Biochemist: The target is an Akkermansia protein containing a lysozyme inhibitor LprI-like N-terminal domain.

Target sequence: MKTMPLILLLIFSGNVSKGIPEEQGNRPVADEQGLTVLLKKSSSPNNEQQANRIRVELWFYWEKRLQRVYQRLQQHYALRPELAEPLKISQQAWLTARDTTMHAYGFCLKKGKENKKEDGWFKANMNIMIIEMTETRCRILEELLAIIQSCDL

Starting minibinder: MLDEDFDEDIFVLIRYLRMSLPEDEISEEAVEFLNELEELDPEDYGEEISDDALKRLVSIASSSDVAENFPEQIKEIVEELEEYLEENQ

The predicted pose of the binder on its target:
Amino acid sequence: MKTMPLILLLIFSGNVSKGIPEEQGNRPVADEQGLTVLLKKSSSPNNEQQANRIRVELWFYWEKRLQRVYQRLQQHYALRPELAEPLKISQQAWLTARDTTMHAYGFCLKKGKENKKEDGWFKANMNIMIIEMTETRCRILEELLAIIQSCDL
Amino acid sequence: MLDEDFDEDIFVLIRYLRMSLPEDEISEEAVEFLNELEELDPEDYGEEISDDALKRLVSIASSSDVAENFPEQIKEIVEELEEYLEENQ
């Protein structure tokens, strides 16, 4: 895997606002403006503590957006248990995979606290990883939602 | 007296609770309390947040029906705050 994850590219490059797909429709205008504001802040933090706080806010933006798309999918599948059950199993497995991955990184953070020199780097990487995992899942579920809405008869 | 590391943990916990708690589980009193904490600069949390306020924050987190689904990083913060409060009774 040589390609940089989308989130890592956006965070490190500072080129974050132009990658937002505006043509997909159905997104609340407030969600798009909220993401744009956060991405602008991430390009010019005053210090490392502020940078980490902005990354936490980005993570929480994607958490809320993921919750919303999952709720929409549950509503569409409410009367189709043969589709609802695999979706539920998939979401539970994904949440577990994210938590266990982040637990492994937590060991690195505890060691970084002992060294002090590495603490900011480990916190930054931990936040970047959870943002990427959450955004990627959210976008996959948004694509699924778009597919089922185009097939709704 | 709280560690400087707790300042960042408290910031994360407050923002997570504002984002994640269902509207029917969070009272108007809890929302006002979280708003008061958010008005403080996170760098001042160790000086400005009392142990009683920390107990209330932890209680909001621990009493939620969805607490079992919190990300592991959030659960770890709650556990660390609980350990601090038990040691400093």
């Amino acid at each position: 895997m040589k390609t940089m994850p989308l989130i890592l590219l956006l965070i490190f490059s500072g080129n974050v606002s132009k990658g937002i797909p505006e043509e997909q429709g159905n997104r609340p205008v407030a969600d798009e403006q909220g993401l744009t504001v956060l991405l602008k802040k991430s390009s010019s933090p005053n210090n490392e503590q502020q940078a980490n706080r902005i990354r936490v806010e980005l993570w929480f933006y994607w958490e809320k957006r993921l919750q919303r798309v999952y709720q929409r999918l549950q509503q569409h599948y409410a009367l189709r248990p043969e589709l609802a059950e695999p979706l539920k199993i998939s979401q539970q497995a994904w949440l577990t995979a994210r938590d266990t991955t982040m637990h492994a990184y937590g060991f690195c953070l505890k060691k970084g606290k002992e060294n002090k020199k590495e603490d900011g780097w480990f916190k930054a990487n931990m936040n970047i990883m959870i943002i990427e995992m959450t955004e990627t899942r959210c976008r996959i579920l948004e694509e699924l939602l778009a597919i089922i809405q185009s097939c709704d008869l | 007296m709280l560690d400087e590391d707790f300042d960042e943990d408290i910031f994360v916990l407050i923002r997570y609770l504002r984002m994640s708690l269902p509207e029917d589980e969070i009272s108007e009193e809890a929302v006002e309390f979280l708003n008061e904490l958010e008005e403080l600069d996170p760098e001042d949390y160790g000086e400005e947040i009392s142990d009683d306020a920390l107990k209330r924050l932890v209680s909001i987190a621990s009493s939620s029906d969805v607490a079992e689904n919190f990300p592991e990083q959030i659960k770890e913060i709650v556990e660390e705050l609980e350990e601090y409060l038990e040691e400093n009774q």

Structural biologist: Every structure and effect on binding described here comes from computation rather than experiment.

Biochemist: Is V12T, in the binder's first helix, a predicted upgrade or downgrade for binding?

Structural biologist: An upgrade. Valine rests against target V56; threonine, similar in size but more polar, touches both V56 and F60. The pose shifts, giving binder D9 a salt bridge to target K123, while binder E8 loses its bridge to target R53 and binder E72 sits near the like-charged target D99. The gain may reflect this overall reseating. V12T is carried forward.

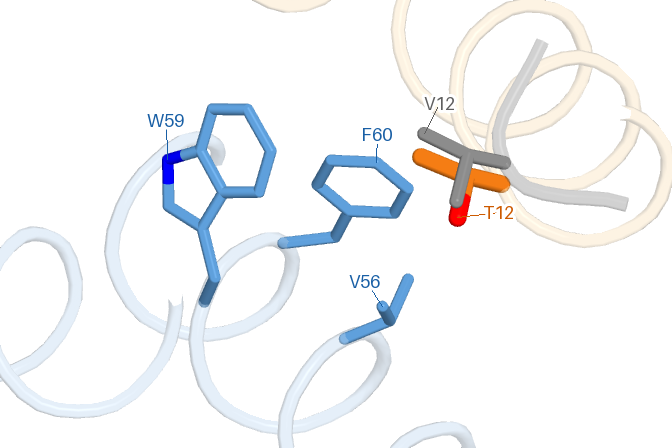
V12T near target V56, W59 and F60, with the old side chain gray, the new one orange and target residues blue. Here and below, any dashes link polar atoms that lie close in one sampled model; some don't hold up in repeat predictions, and the text doesn't count them.

Biochemist: Is predicted binding lower or higher after I74A, in helix 5?

Structural biologist: Much lower, with no reliable pose. In the best design so far, the isoleucine lies against target W59 and F60. Alanine's lone methyl probably cannot fill the space beside those aromatic rings.

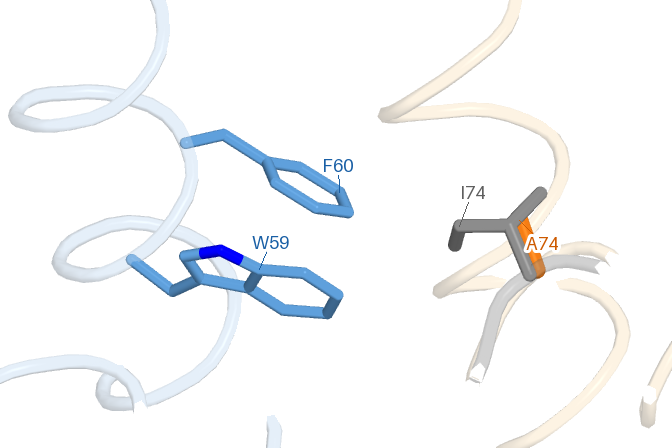
I74A, overlaid on the earlier pose, near target W59 and F60.

Biochemist: Would R15Y+Y16I+M19Q+E72Y be expected to lose grip?

Structural biologist: Yes, its grip would loosen. The three helix 1 positions still touch target F60, but tyrosine cannot keep arginine's salt bridge to target E57, and glutamine drops methionine's contact with target E63. Binder Y72 reaches target M102, H103 and M126, yet the pose shifts and binder T12 leaves F60. Poorer coverage of that ring may outweigh the new contacts, though no edit can be singled out.

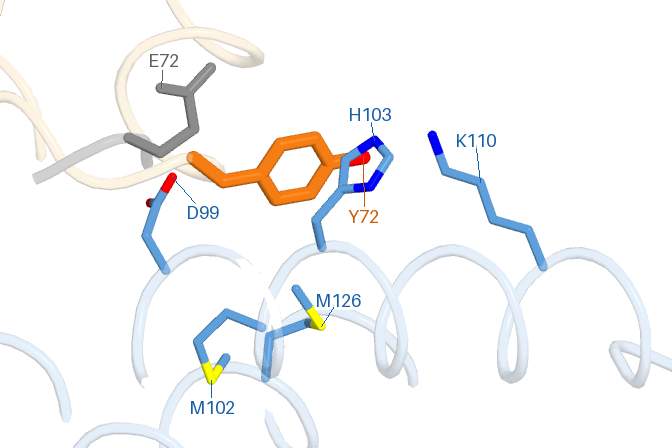
E72Y near target D99, M102, H103 and M126.

Biochemist: Is P71E+E72R an upgrade or a downgrade in the prediction?

Structural biologist: A large downgrade, without a dependable pose. Arginine looks like a natural replacement for a glutamate beside target D99. But the binder's loop proline lies against target W59, and swapping it for glutamate may sacrifice both nonpolar contact and loop rigidity. Either edit could be responsible.

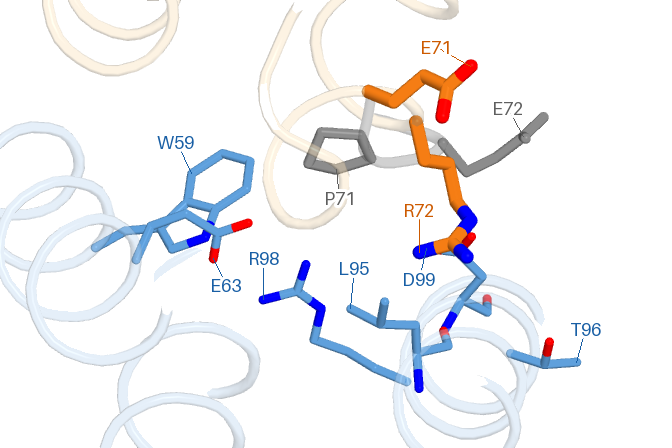
P71E+E72R, overlaid on the earlier pose, near target W59, R98 and D99.

Biochemist: Does computed binding fall or rise with F11Y+R15E+Y16E+I74L?

Structural biologist: It falls sharply, and no convincing pose emerges. Binder R15 pairs with target E57, which glutamate would repel, and Y16E replaces a ring against target F60 with a charge. The other edits reshape side chains facing target V56 and W59, so several causes are plausible.

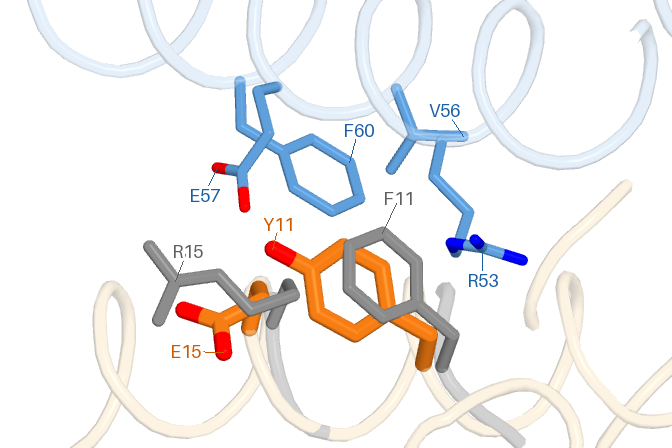
F11Y and R15E, overlaid on the earlier pose, near target R53, V56, E57 and F60.

Biochemist: Would D9W+P42T+P71I+E72R lose its modelled grip?

Structural biologist: Yes, it would slacken. Tryptophan gives up the salt bridge to target K123 and finds no lasting partner. Arginine only grazes target D99 and H103, and the backbone hydrogen bond to D99 disappears. Those losses probably outweigh the gains: binder I71 adds target E63 to its W59 contact, while target R53 gains a backbone hydrogen bond with binder T42 in helix 3 and a salt bridge with binder D7.

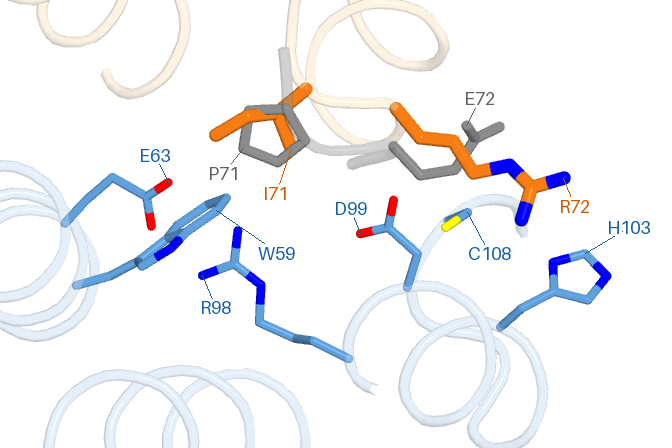
P71I and E72R near target W59, E63, D99 and H103.

Biochemist: Upgrade or downgrade: how is E4K+R15K+E43D+E72L predicted to bind?

Structural biologist: An upgrade. Leucine keeps the backbone hydrogen bond to target D99, removes the neighboring negative charge and adds contact with target H103. Binder D43 preserves the salt bridge to target R53, and binder E8 regains its own. Binder K4 just brushes target Q49, while K15 stays on target F60 but loses the bridge to target E57. Relieving repulsion at position 72 is a plausible explanation, though it isn't isolated. All four edits join the best design so far.

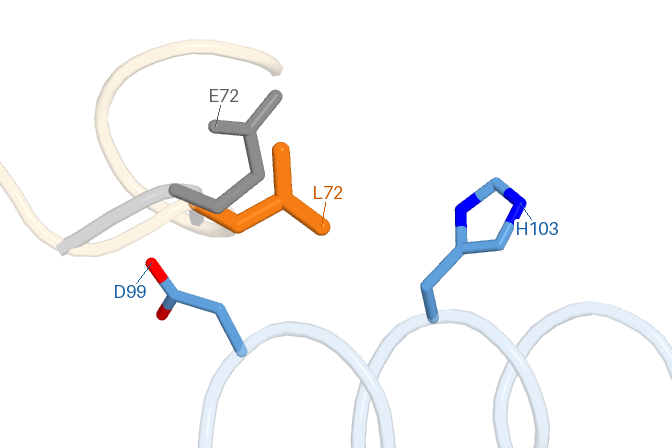
E72L near target D99 and H103.

Biochemist: Is binding predicted to be lower or higher after E8Y+F11I+T12V+P71Y?

Structural biologist: Far lower. The tyrosines form hydrogen bonds to target N127 and E63, and valine touches target V56, W59 and F60. However, binder position 8 loses its bridge to target R53, position 11 leaves V56, and position 71 leaves W59. The pose moves, breaking binder L72's backbone bond to target D99. The new contacts apparently cannot replace the original fit.

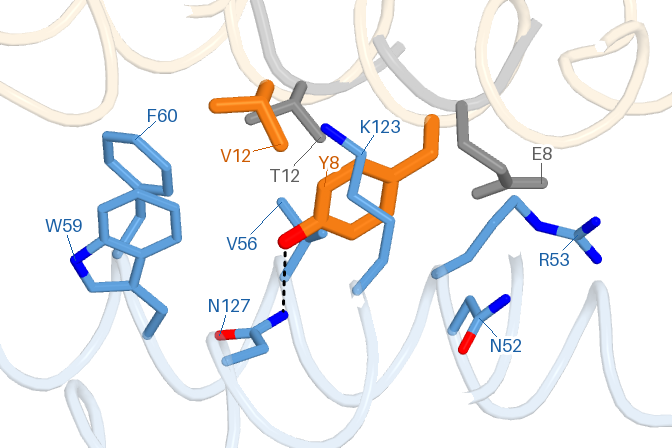
E8Y and T12V near target R53, V56, W59, F60, K123 and N127.

Biochemist: If K15P+M19I were made, would its predicted grip weaken?

Structural biologist: Yes, it would. Both residues still touch target F60, and isoleucine adds target K64 and a backbone hydrogen bond to target Q67. Across the interface, though, binder L72 lets go of target D99. Proline lacks the backbone NH that a helix needs, so strain in helix 1 may contribute.

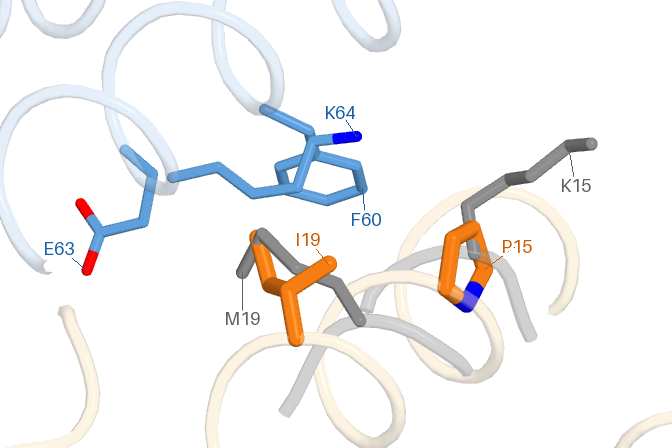
K15P+M19I near target F60, E63 and K64.

Biochemist: Does E8D+I74N model as an upgrade or a downgrade?

Structural biologist: A severe downgrade, with no trustworthy pose. Aspartate shortens the side chain that pairs with target R53 but keeps its charge. Asparagine puts a polar amide where isoleucine meets target W59. Given the I74A result, I suspect position 74, although this pair cannot establish that.

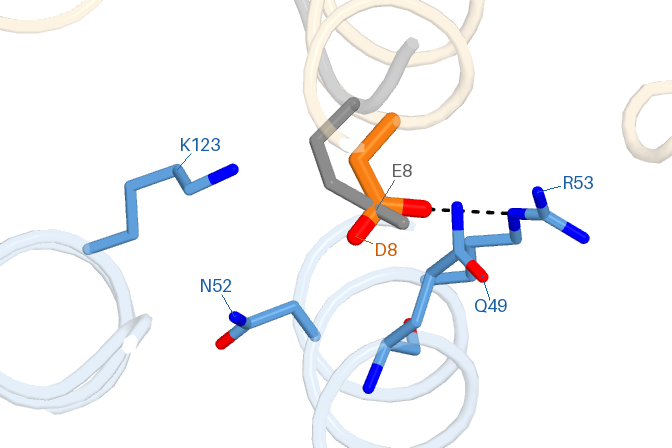
E8D near target Q49, N52, R53 and K123.

Biochemist: Is expected binding lower or higher with F11T+L72K?

Structural biologist: Much lower; the binder has no well-defined placement. Threonine is probably too small to replace the ring lying across target R53 and V56. Lysine might seem suited to target D99, but it replaces leucine's nonpolar contact with that residue and target H103. The two effects cannot be separated.

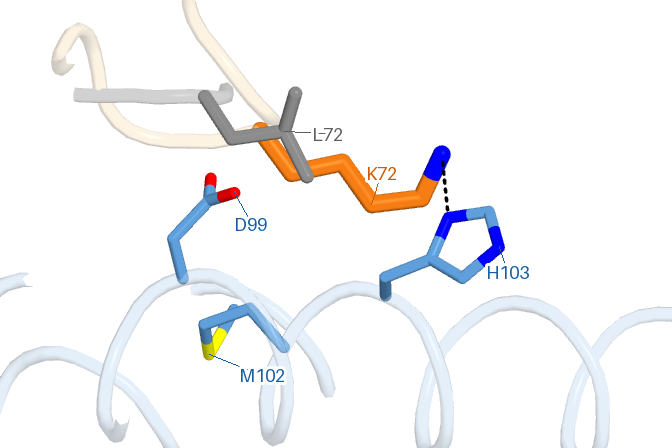
L72K near target D99, M102 and H103.

Biochemist: Would E8N+F11T+M19F+E76R be predicted to lose its hold?

Structural biologist: Yes, badly, and its pose is unresolved. Asparagine removes a charge paired with target R53, phenylalanine stiffens the side chain against target F60 and E63, and position 76 starts with only a glancing contact to target H103. F11T recurs, strengthening the suspicion that this ring matters, without proving it.

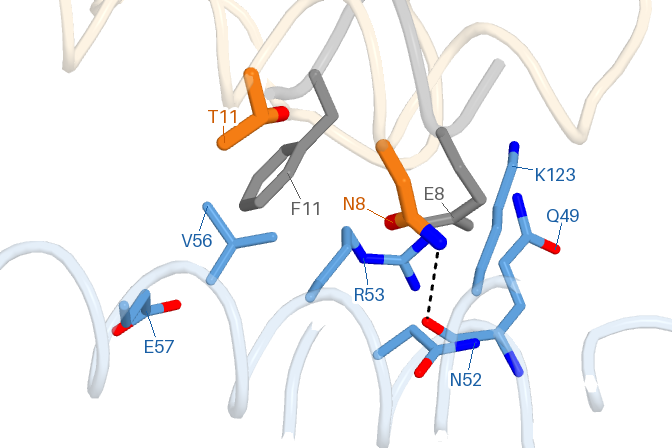
E8N and F11T near target Q49, R53, V56 and K123.

Biochemist: Is E8D alone a computed upgrade or downgrade?

Structural biologist: Neither; a sideways move. Aspartate retains the salt bridge to target R53 and hydrogen-bonds to target Q49, while losing contact with target K123. The best design so far keeps glutamate. This tolerance points to I74N as the main problem in the earlier pair.

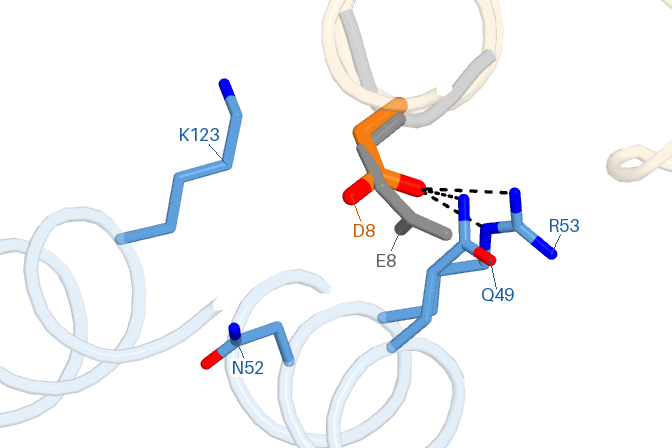
E8D near target Q49, N52, R53 and K123.

Biochemist: Is modelled binding lower or higher after D5N+Y16W?

Structural biologist: Higher. Tryptophan keeps tyrosine's contact with target F60 and extends to target E63. Asparagine settles against target K123, which aspartate only skims. Binder E8 loses its bridge to target R53, now meeting target N52 and N127. Broader packing plausibly explains the gain, but either edit could supply it. Both are carried forward.

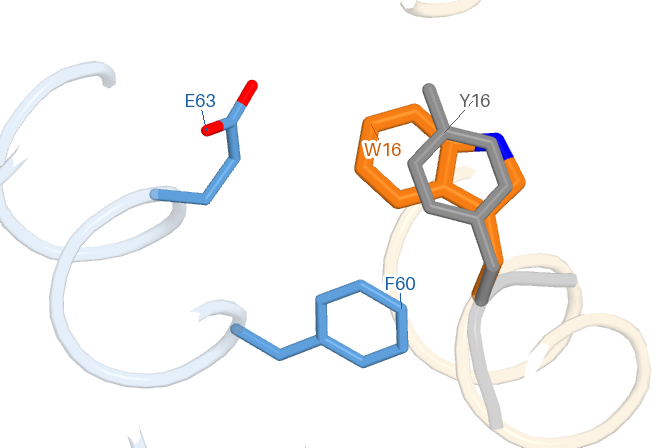
Y16W near target F60 and E63.

Biochemist: Would E8Q+D9W+K15E+L72K lose grip in the prediction?

Structural biologist: Yes, drastically, with no credible pose. D9W removes the acid paired with target K123, K15E puts an acid by target F60 and near E57, and L72K again replaces the leucine against target D99 and H103. Glutamine could in principle preserve the hydrogen bond to target N127, so the other three seem likelier causes.

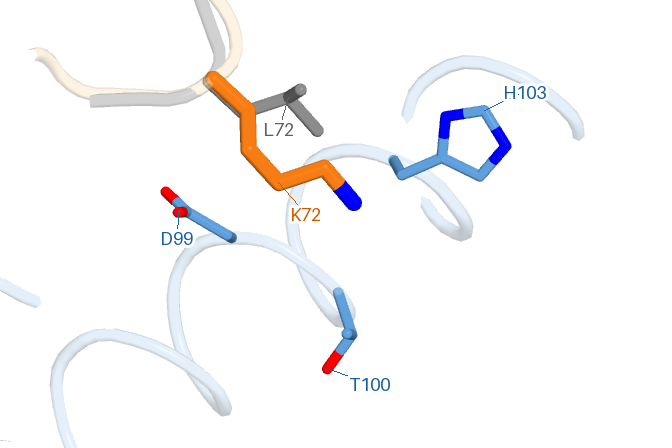
L72K, overlaid on the earlier pose, near target D99, T100 and H103.

Biochemist: With N5 and W16 in the binder, is E8D a predicted upgrade or downgrade?

Structural biologist: Another sideways move. Aspartate trades contacts with target N52 and N127 for a hydrogen bond to target Q49 and salt bridges to target R53 and K123. Exposed salt bridges compete with water, which may explain the even exchange. Glutamate stays.

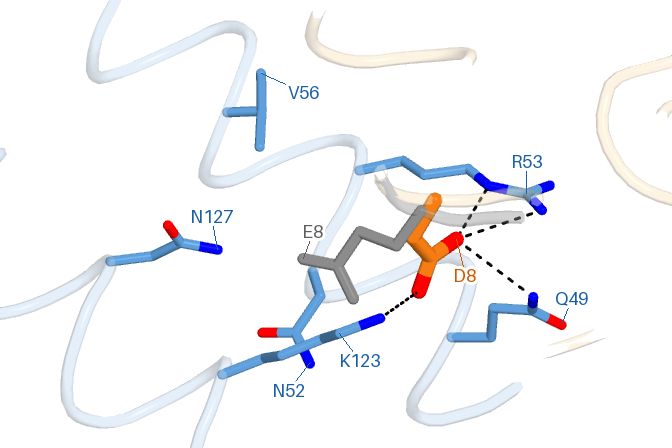
E8D near target Q49, N52, R53, K123 and N127.

Biochemist: Is predicted binding lower or higher after K4E?

Structural biologist: Essentially the same. Lysine scarcely reaches target Q49, and glutamate lies near the like-charged target D119 without an evident cost. Lysine stays, but this reversal suggests E4K contributed little to the earlier four-edit gain.

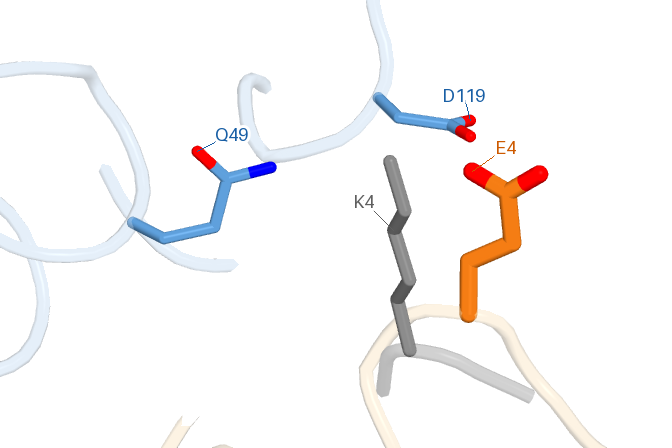
K4E near target Q49 and D119.

Biochemist: Which design comes out best overall?

Structural biologist: The one carrying E4K+D5N+V12T+R15K+Y16W+E43D+E72L. It is predicted to bind far better than the starting design, with a confidently modelled interface.

Final sequence: MLDKNFDEDIFTLIKWLRMSLPEDEISEEAVEFLNELEELDPDDYGEEISDDALKRLVSIASSSDVAENFPLQIKEIVEELEEYLEENQ

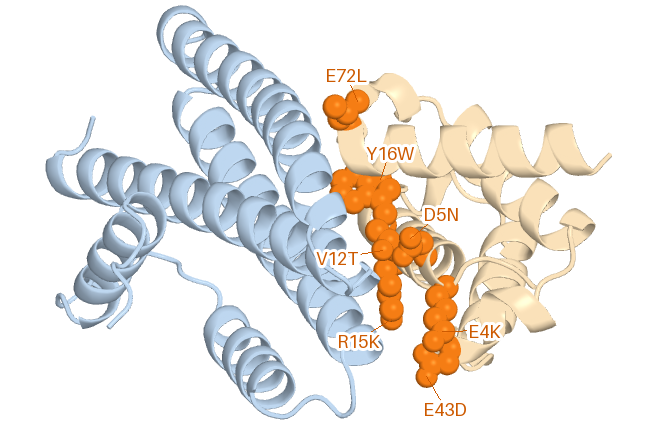
The final complex, with the target pale blue, the binder pale orange and side chains changed from the start as orange spheres.

Biochemist: What does this target want from a binder?

Structural biologist: The predictions favor close packing over target V56, W59 and F60. Binder I74 has the clearest support: keep a substantial nonpolar side chain against W59, with P71 alongside. F11 appears to need its ring over target R53 and V56, although it only changes alongside other edits. Around F60, the favored set is a small threonine at binder position 12, lysine's long chain at 15, a broad aromatic at 16 and flexible methionine at 19.

At binder position 72, the predictions favor uncharged leucine against target D99 and H103, with the backbone hydrogen bond intact and binder Q73 on target M102. Acids at binder positions 9 and 43 pair with target K123 and R53, supported by binder N5 and P42 respectively. Position 8 accepts either acid, and position 4 either lysine or glutamate.

Avoid small or polar residues at 74. On evidence from combined edits, also be wary of shrinking 11, putting proline or an acid at 15, or placing a positive charge at 72 simply because target D99 is nearby. Added contacts do not reliably improve predicted binding when existing packing is lost.